# Mutating a minibinder against Trueperella methylated-DNA--protein-cysteine methyltransferase

Target sequence: MYTTYLSPIGRLIINDDGVLRGLWTEDNAPSVVSTRPATGPVATWLDAYFAGENPPVTFPVEPEGTEFQQAVWEALRDIPYGQTRTYGQLAAAVGKSLARSTSARAIGTALGKNPILIVVPCHRVVGADGTLTGYAGGLERKRALLALENAPLRS

Starting binder: QNYYDLGYDILFALDDGMTWEEIVEKYGKKTIEDMLDYMYNEMPDEEFDFFFDMLDAEFEDEEFYEENKEAYEAYKKLAEEVREKRKARNA

The predicted pose of the binder on its target:
């Protein structure tokens, strides 16, 4: 079921039918038509998150994707609120998880295809010099999320 | 200077479609050369092997390789020179 949530970073589209499967910015969401406002535990979580809190994720989160994509997204979920990781740190974590080689392009593609923004925190991966590259929701939104979390950015 | 992370940042910048000229402009020719020296002189074997396994995997994906082929080949050429020198040193 697709719903909308009005957030400080714009309108968000949510796919939740008892399991969270999608959370996108409006311009990056699947082609769906919905004006139904979001309610329930995901909306409550977003309320707390955008209030500057670190709420626990208590609802099921099941992004759909390949085994490789799942490994990348699971590595992202290990990045704590208010922290960042470099691309090299992410690559090492994914390599350990899969016990095999992978490519930066494959990881980058999985990052861009993250179907559950914010809750699967791809915005927390930054360049070693603190520069922001690639984010499905756009670089201004990535910067805003990191600032909300008080995450270290390159000064 | 975090040269370990710079090696990966360049790979992900290539994935983001940056040309080699743009990468050199962003990071600086000397900084890239210093990173390559780090890979030769200082990078631990385990990290070195993993980085190059990852680099090799970039060229196995024909679809993505074609999108930014010239930039990937420029980086690969520099990195392969380091790998060959290091292999010869350890022989």
């Amino acid at each position: 079921m697709y719903t909308t949530y009005l957030s400080p970073i714009g309108r968000l589209i949510i796919n939740d039918d008892g399991v969270l499967r999608g959370l996108w910015t409006e311009d990056n969401a699947p082609s769906v038509v919905s004006t139904r406002p979001a309610t329930g535990p995901v909306a409550t979580w977003l309320d707390a998150y955008f209030a500057g809190e670190n709420p626990p994720v208590t609802f099921p989160v099941e992004p759909e994707g390949t085994e490789f994509q799942q490994a990348v997204w699971e590595a992202l979920r290990d990045i704590p609120y208010g922290q960042t990781r470099t691309y090299g740190q992410l690559a090492a974590a994914v390599g350990k998880s899969l016990a095999r080689s992978t490519s930066a392009r494959a990881i980058g593609t999985a990052l861009g295809k993250n179907p559950i923004l914010i809750v699967v925190p791809c915005h927390r991966v930054v360049g070693a010099d603190g520069t922001l590259t690639g984010y499905a929701g756009g670089l201004e939104r990535k910067r805003a999320l990191l600032a909300l979390e008080n995450a270290p950015l390159r000064s | 200077q975090n040269y370990y992370d710079l090696g990966y940042d360049i790979l992900f910048a290539l994935d983001d479609g940056m040309t080699w000229e743009e990468i050199v402009e962003k990071y600086g020719k000397k900084t890239i050369e210093d990173m390559l020296d780090y890979m030769y002189n200082e990078m631990p074997d385990e990290e070195f092997d993993f980085f190059f396994d990852m680099l090799d995997a970039e060229f196995e994906d024909e679809e993505f390789y074609e999108e930014n082929k010239e930039a990937y080949e420029a980086y690969k050429k520099l990195a392969e020179e380091v790998r060959e020198k290091r292999k010869a040193r350890n022989a």

All structures and binding effects here are computed, and none has been tested experimentally.

## D15S, A57N, F64L

Problem: How do the binder mutations D15S, A57N and F64L compare with the reference, the best design so far (initially the starting binder)?

Solution: Computed binding is essentially unchanged. Ser15 keeps Asp15's contact with target Arg105, adding a backbone hydrogen bond there and packing against target Ala104. Asn57, unlike alanine, hydrogen-bonds to target Ser101 and the Thr102 backbone. Leu64 takes Phe64's place against Arg105. The reference stays.

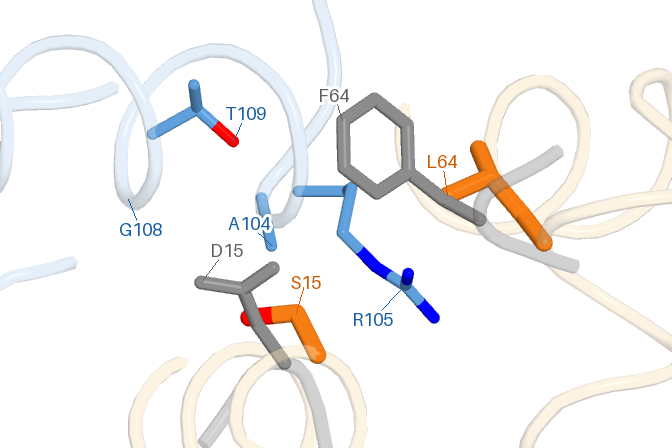
D15S and F64L near Ala104 and Arg105, with old side chains gray, new ones orange and target residues blue. Only one of the repeated predictions is pictured each time, with dashes for its possible hydrogen bonds; the description keeps to bonds found in a majority of the models.

## K30Y, F64D

Problem: What do K30Y in helix 3 and F64D in helix 5 do?

Solution: They are predicted to impair binding and are dropped. Lys30 has no stable target contact, while Phe64 rests on target Arg105. Aspartate offers opposite charge but little packing surface, a possible cause, though the uncertain placement prevents a check.

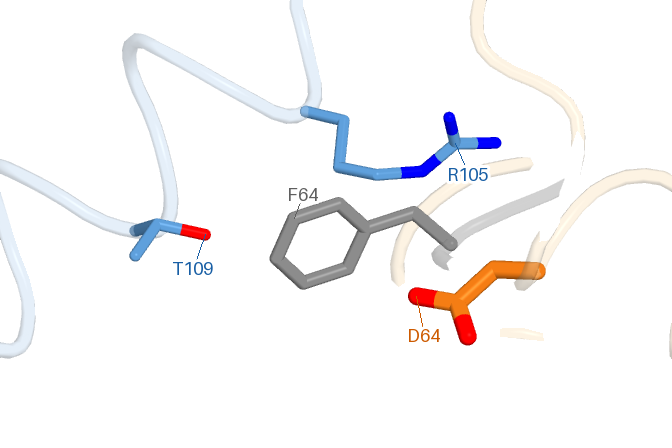
F64D beside target Arg105 and Thr109.

## A57N, F64L

Problem: What happens with A57N and F64L only?

Solution: This design scores far below the reference and has no reliable binding position. It differs from the first trial only in retaining Asp15, so Ser15 appears to make the pair tolerable.

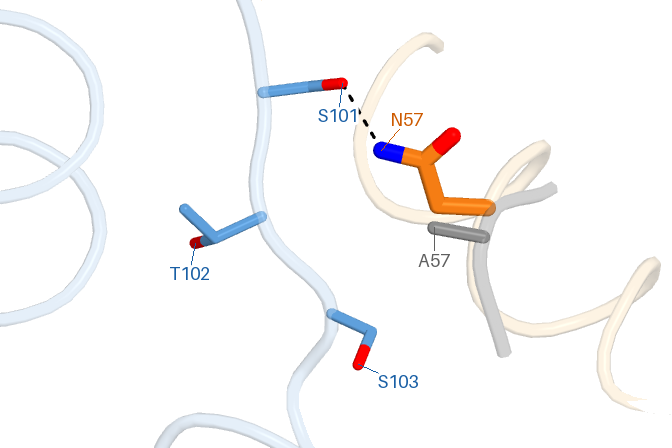
A57N beside target Ser101, Thr102 and Ser103.

## E58A, Y65R

Problem: How does the binder fare with E58A and Y65R?

Solution: Computed binding drops steeply, leaving the arrangement uncertain. Glu58 in helix 4 hydrogen-bonds to the backbone of target Ala104 and Arg105, which alanine's side chain cannot do. That is a plausible cause, although replacing Tyr65, which has no steady contact, could contribute.

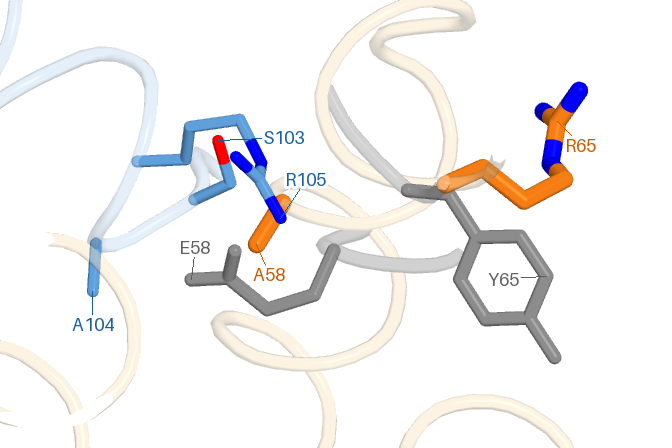
E58A and Y65R overlaid on the earlier pose, with target Ser103, Ala104 and Arg105.

## G7S, E60K, R83K

Problem: What follows from G7S, E60K and R83K?

Solution: Predicted binding holds about level, so the reference stays. None of these positions consistently touches the target, before or after. Elsewhere, binder Tyr4 gains a hydrogen bond to the target's Gly88 backbone, while Phe50 and Glu58 lose some packing.

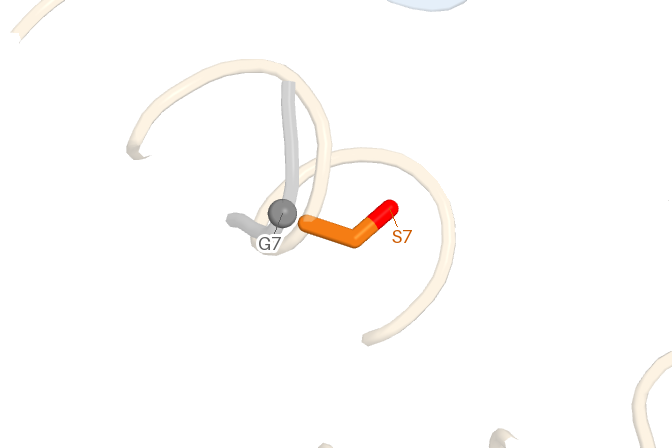
G7S, with no target residue close enough to draw.

## Y8H, E58R

Problem: What is the effect of Y8H with E58R?

Solution: The pair is predicted to impair binding severely, and no dependable pose emerges. Histidine offers less surface than Tyr8, which covers target Gly88 and Ala91. Arg58 replaces a hydrogen-bond acceptor with positive charge near target Arg105. Either could be responsible.

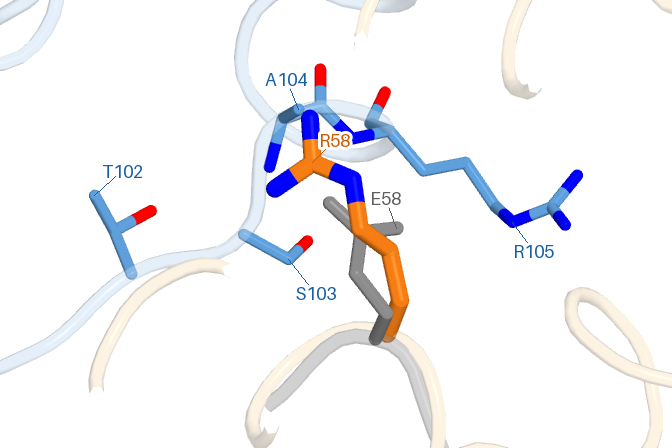
E58R overlaid on the earlier pose, near target Ser103, Ala104 and Arg105.

## F64L

Problem: What does F64L do alone?

Solution: Computed binding falls sharply, and the binder cannot be placed confidently. In this background, the smaller leucine apparently cannot replace the aromatic ring against target Arg105, although the first trial tolerates it.

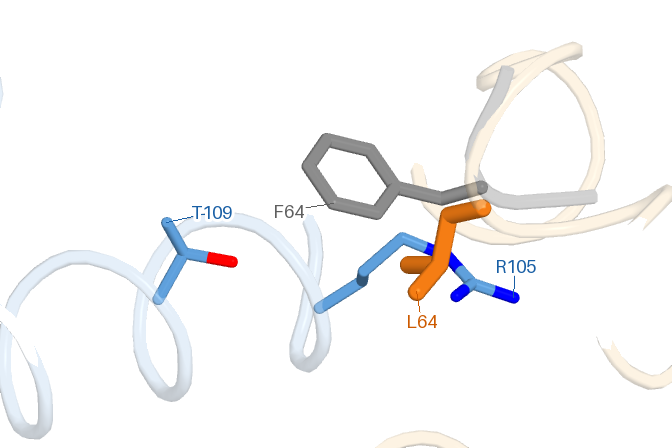
F64L overlaid on the earlier pose, beside target Arg105 and Thr109.

## D15S, E58D, E63K

Problem: How do D15S, E58D and E63K perform together?

Solution: They are predicted to improve binding, and this design becomes the reference. Ser15 packs on target Ala104 as well as Arg105. The shorter Asp58 preserves glutamate's hydrogen bonds to their backbone and adds one to target Ser103. Position 63 makes no lasting contact either way. The credit cannot be divided.

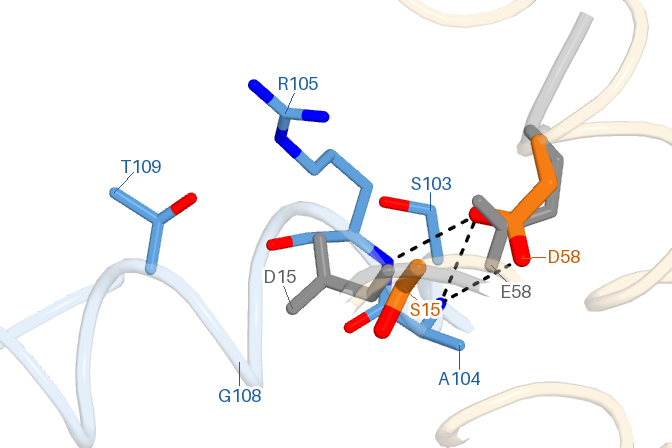
E58D and D15S near target Ser103, Ala104 and Arg105.

## F12M

Problem: What does F12M in helix 1 change?

Solution: The design scores far below the new reference, with no trustworthy pose. Phe12 packs against target Tyr87, Ala104 and Ile107. Methionine is also hydrophobic, so this patch probably needs the ring's broad, rigid shape.

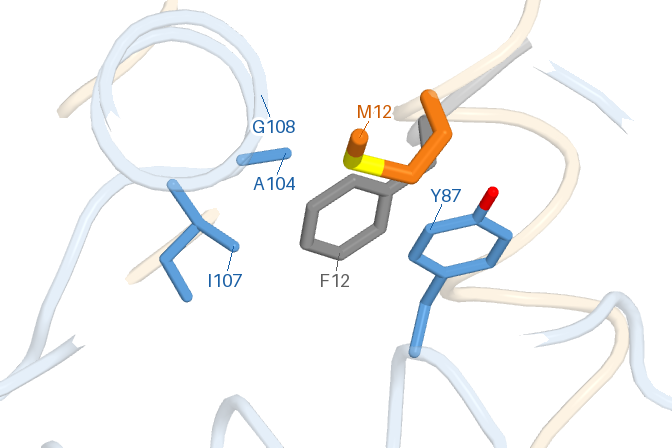
F12M among target Tyr87, Ala104, Ile107 and Gly108.

## D5S, A57M, F64L

Problem: Where do D5S, A57M and F64L leave the binder?

Solution: Computed binding goes down sharply, and placement is unresolved. Asp5 hydrogen-bonds to target Thr86, which serine may be too short to reach. Methionine adds bulk where Ala57 meets target Ser103, and Phe64's ring leaves target Arg105. No single cause is isolated.

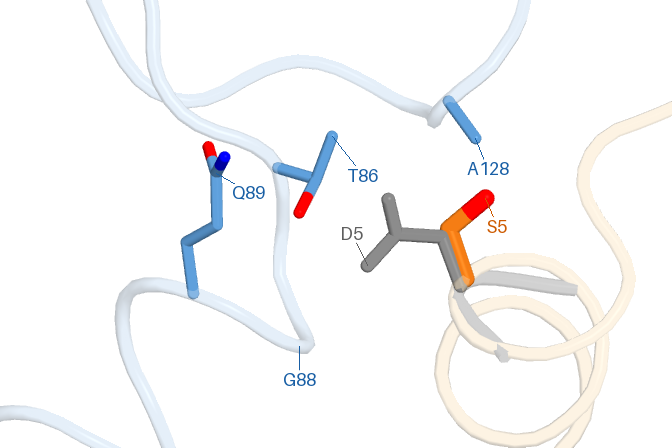
D5S overlaid on the earlier pose, near target Thr86 and Ala128.

## Y4R, D5R, S15D

Problem: What comes of Y4R, D5R and S15D, all in helix 1?

Solution: Together they are predicted to impair binding greatly, giving no credible pose. Tyr4 only grazes the target, but the design also replaces Asp5, the partner of target Thr86, and Ser15, which touches target Ala104. Two bulky, positive arginines may suit this end of the helix poorly.

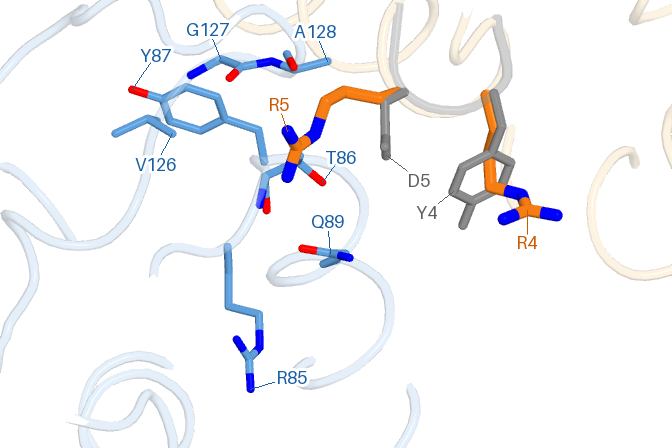
D5R and Y4R overlaid on the earlier pose, near target Arg85, Thr86 and Ala128.

## K26R, A57N

Problem: How does K26R combine with A57N?

Solution: Computed binding goes up, and both mutations enter the reference. Asn57 retains alanine's packing on target Ser103, and its amide hydrogen-bonds to Ser101 and the Thr102 backbone, suiting this polar target loop. Arg26, like lysine, only brushes the target around Thr131. The hydrogen bonds may explain the gain, but neither mutation is tested alone.

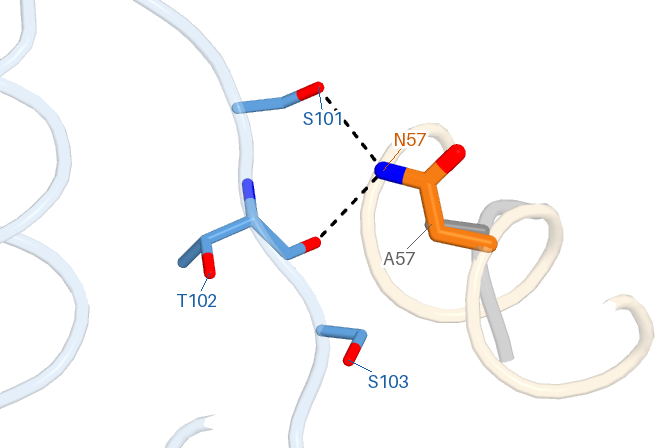
A57N next to target Ser101, Thr102 and Ser103.

## Y72L

Problem: What does Y72L in helix 6 do?

Solution: It scores above the reference and is carried forward. Neither side chain steadily contacts the target, so the effect is presumably indirect. Binder Glu67 regains its salt bridge with target Arg105, while Ser15 loses contact with target Ala104.

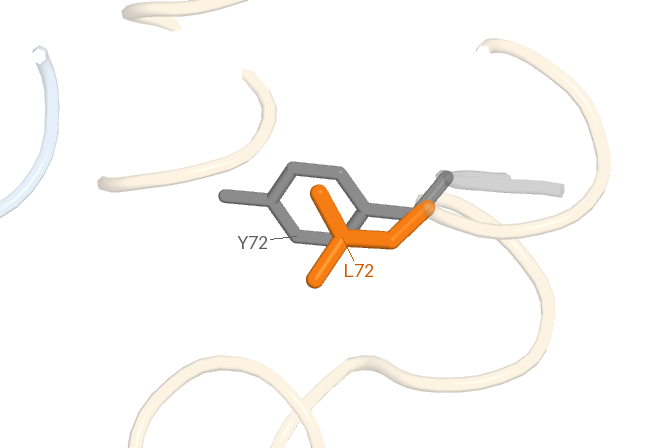
Y72L, with no target residue within drawing range.

## F50W, D61T, F64L

Problem: What results from F50W, D61T and F64L?

Solution: Predicted binding goes far down, with no convincing pose. Phe50 lies against target Ala91, Ala92, Gly95 and Ser101, where tryptophan may be too large. The other mutations alter the surroundings of target Arg105, which Asp61 skims and Phe64 covers, so the cause is unclear.

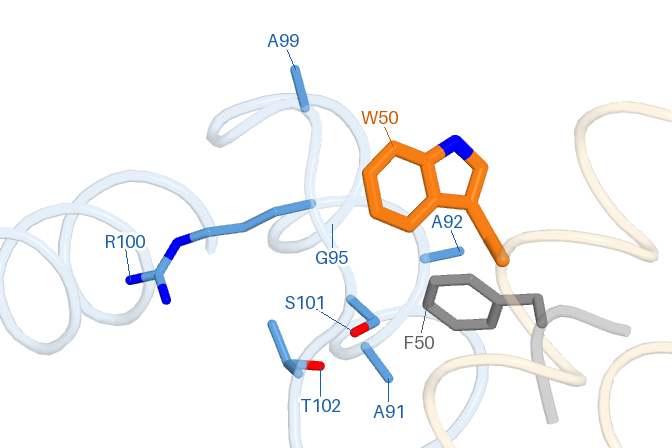
F50W near target Ala91, Ala92, Gly95 and Ser101.

## D56K, F64L

Problem: What happens when D56K accompanies F64L?

Solution: The pair is predicted to improve binding and joins the reference. Leu64 packs on target Arg105 as phenylalanine does, and position 56 has no stable contact before or after. Binder Tyr4 and Ser15 gain packing on target Gly88 and Ala104, respectively. The contacts do not explain why leucine is accepted here; the surrounding sequence seems to matter.

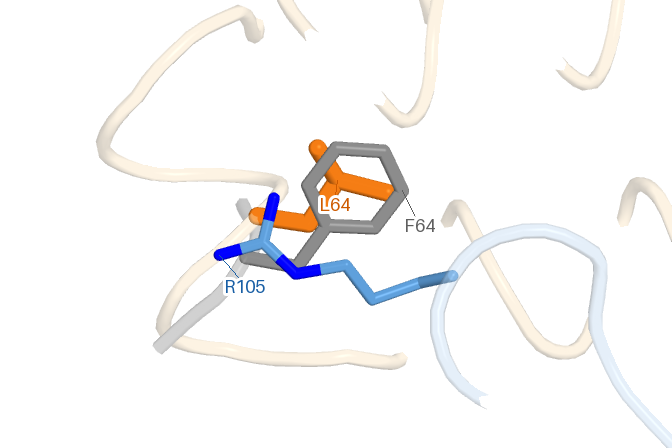
F64L beside target Arg105.

## F50Q, M54Q

Problem: What do F50Q and M54Q in helix 4 do?

Solution: This design scores far below the reference and lacks a reliable pose. Phe50 covers target Ala91, Ala92 and Gly95, while Met54 spans Ala91 and Thr102 through Ala104. Polar glutamines probably match this largely nonpolar surface poorly.

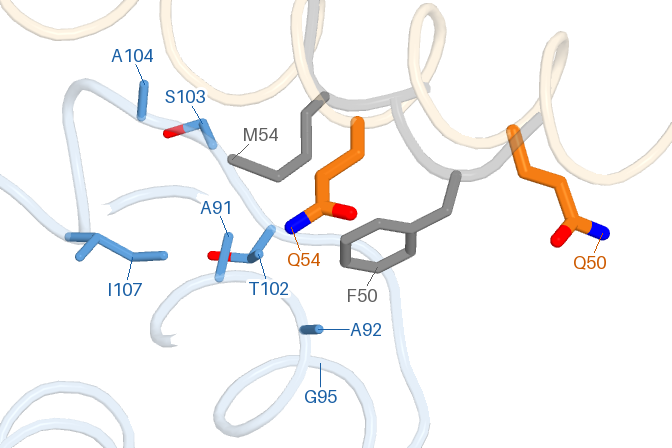
M54Q and F50Q overlaid on the earlier pose, near target Ala91, Ala92, Gly95 and Ala104.

## What the target wants

The best design carries D15S, K26R, D56K, A57N, E58D, E63K, F64L and Y72L. Its predicted binding is far above the starting binder's, with a confidently modeled interface.

Final binder: QNYYDLGYDILFALSDGMTWEEIVERYGKKTIEDMLDYMYNEMPDEEFDFFFDMLKNDFEDEKLYEENKEALEAYKKLAEEVREKRKARNA

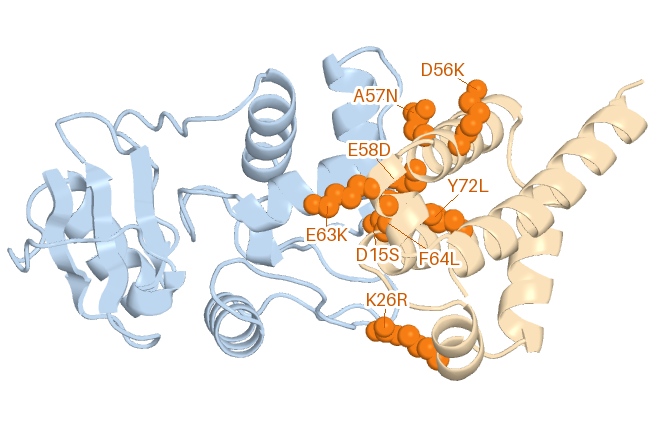
The final complex, with the target pale blue, the binder pale orange and mutated side chains as orange spheres.

The predictions favor hydrophobic packing by binder Tyr8, Phe12, Phe50 and Met54 over the target's Tyr87–Gly95 helix and Ala104. The clearest evidence is for Phe12's aromatic ring.

Around that patch, they favor short polar side chains on the binder: Asp5 at target Thr86, Ser15 at Arg105, Asn57 at Ser101 and Thr102, and Asp58 at the Ala104–Arg105 backbone. Binder Arg26 also hydrogen-bonds to target Thr131 in the final model. Target Arg105 pairs with binder Glu67 and packs against position 64, where leucine suits only some backgrounds.

The predictions argue against methionine at binder position 12. Less certainly, since these mutations come in combinations, they disfavor removing the acid at 5 or 58, histidine at 8, tryptophan at 50, glutamines at 50 and 54, and aspartate at 64.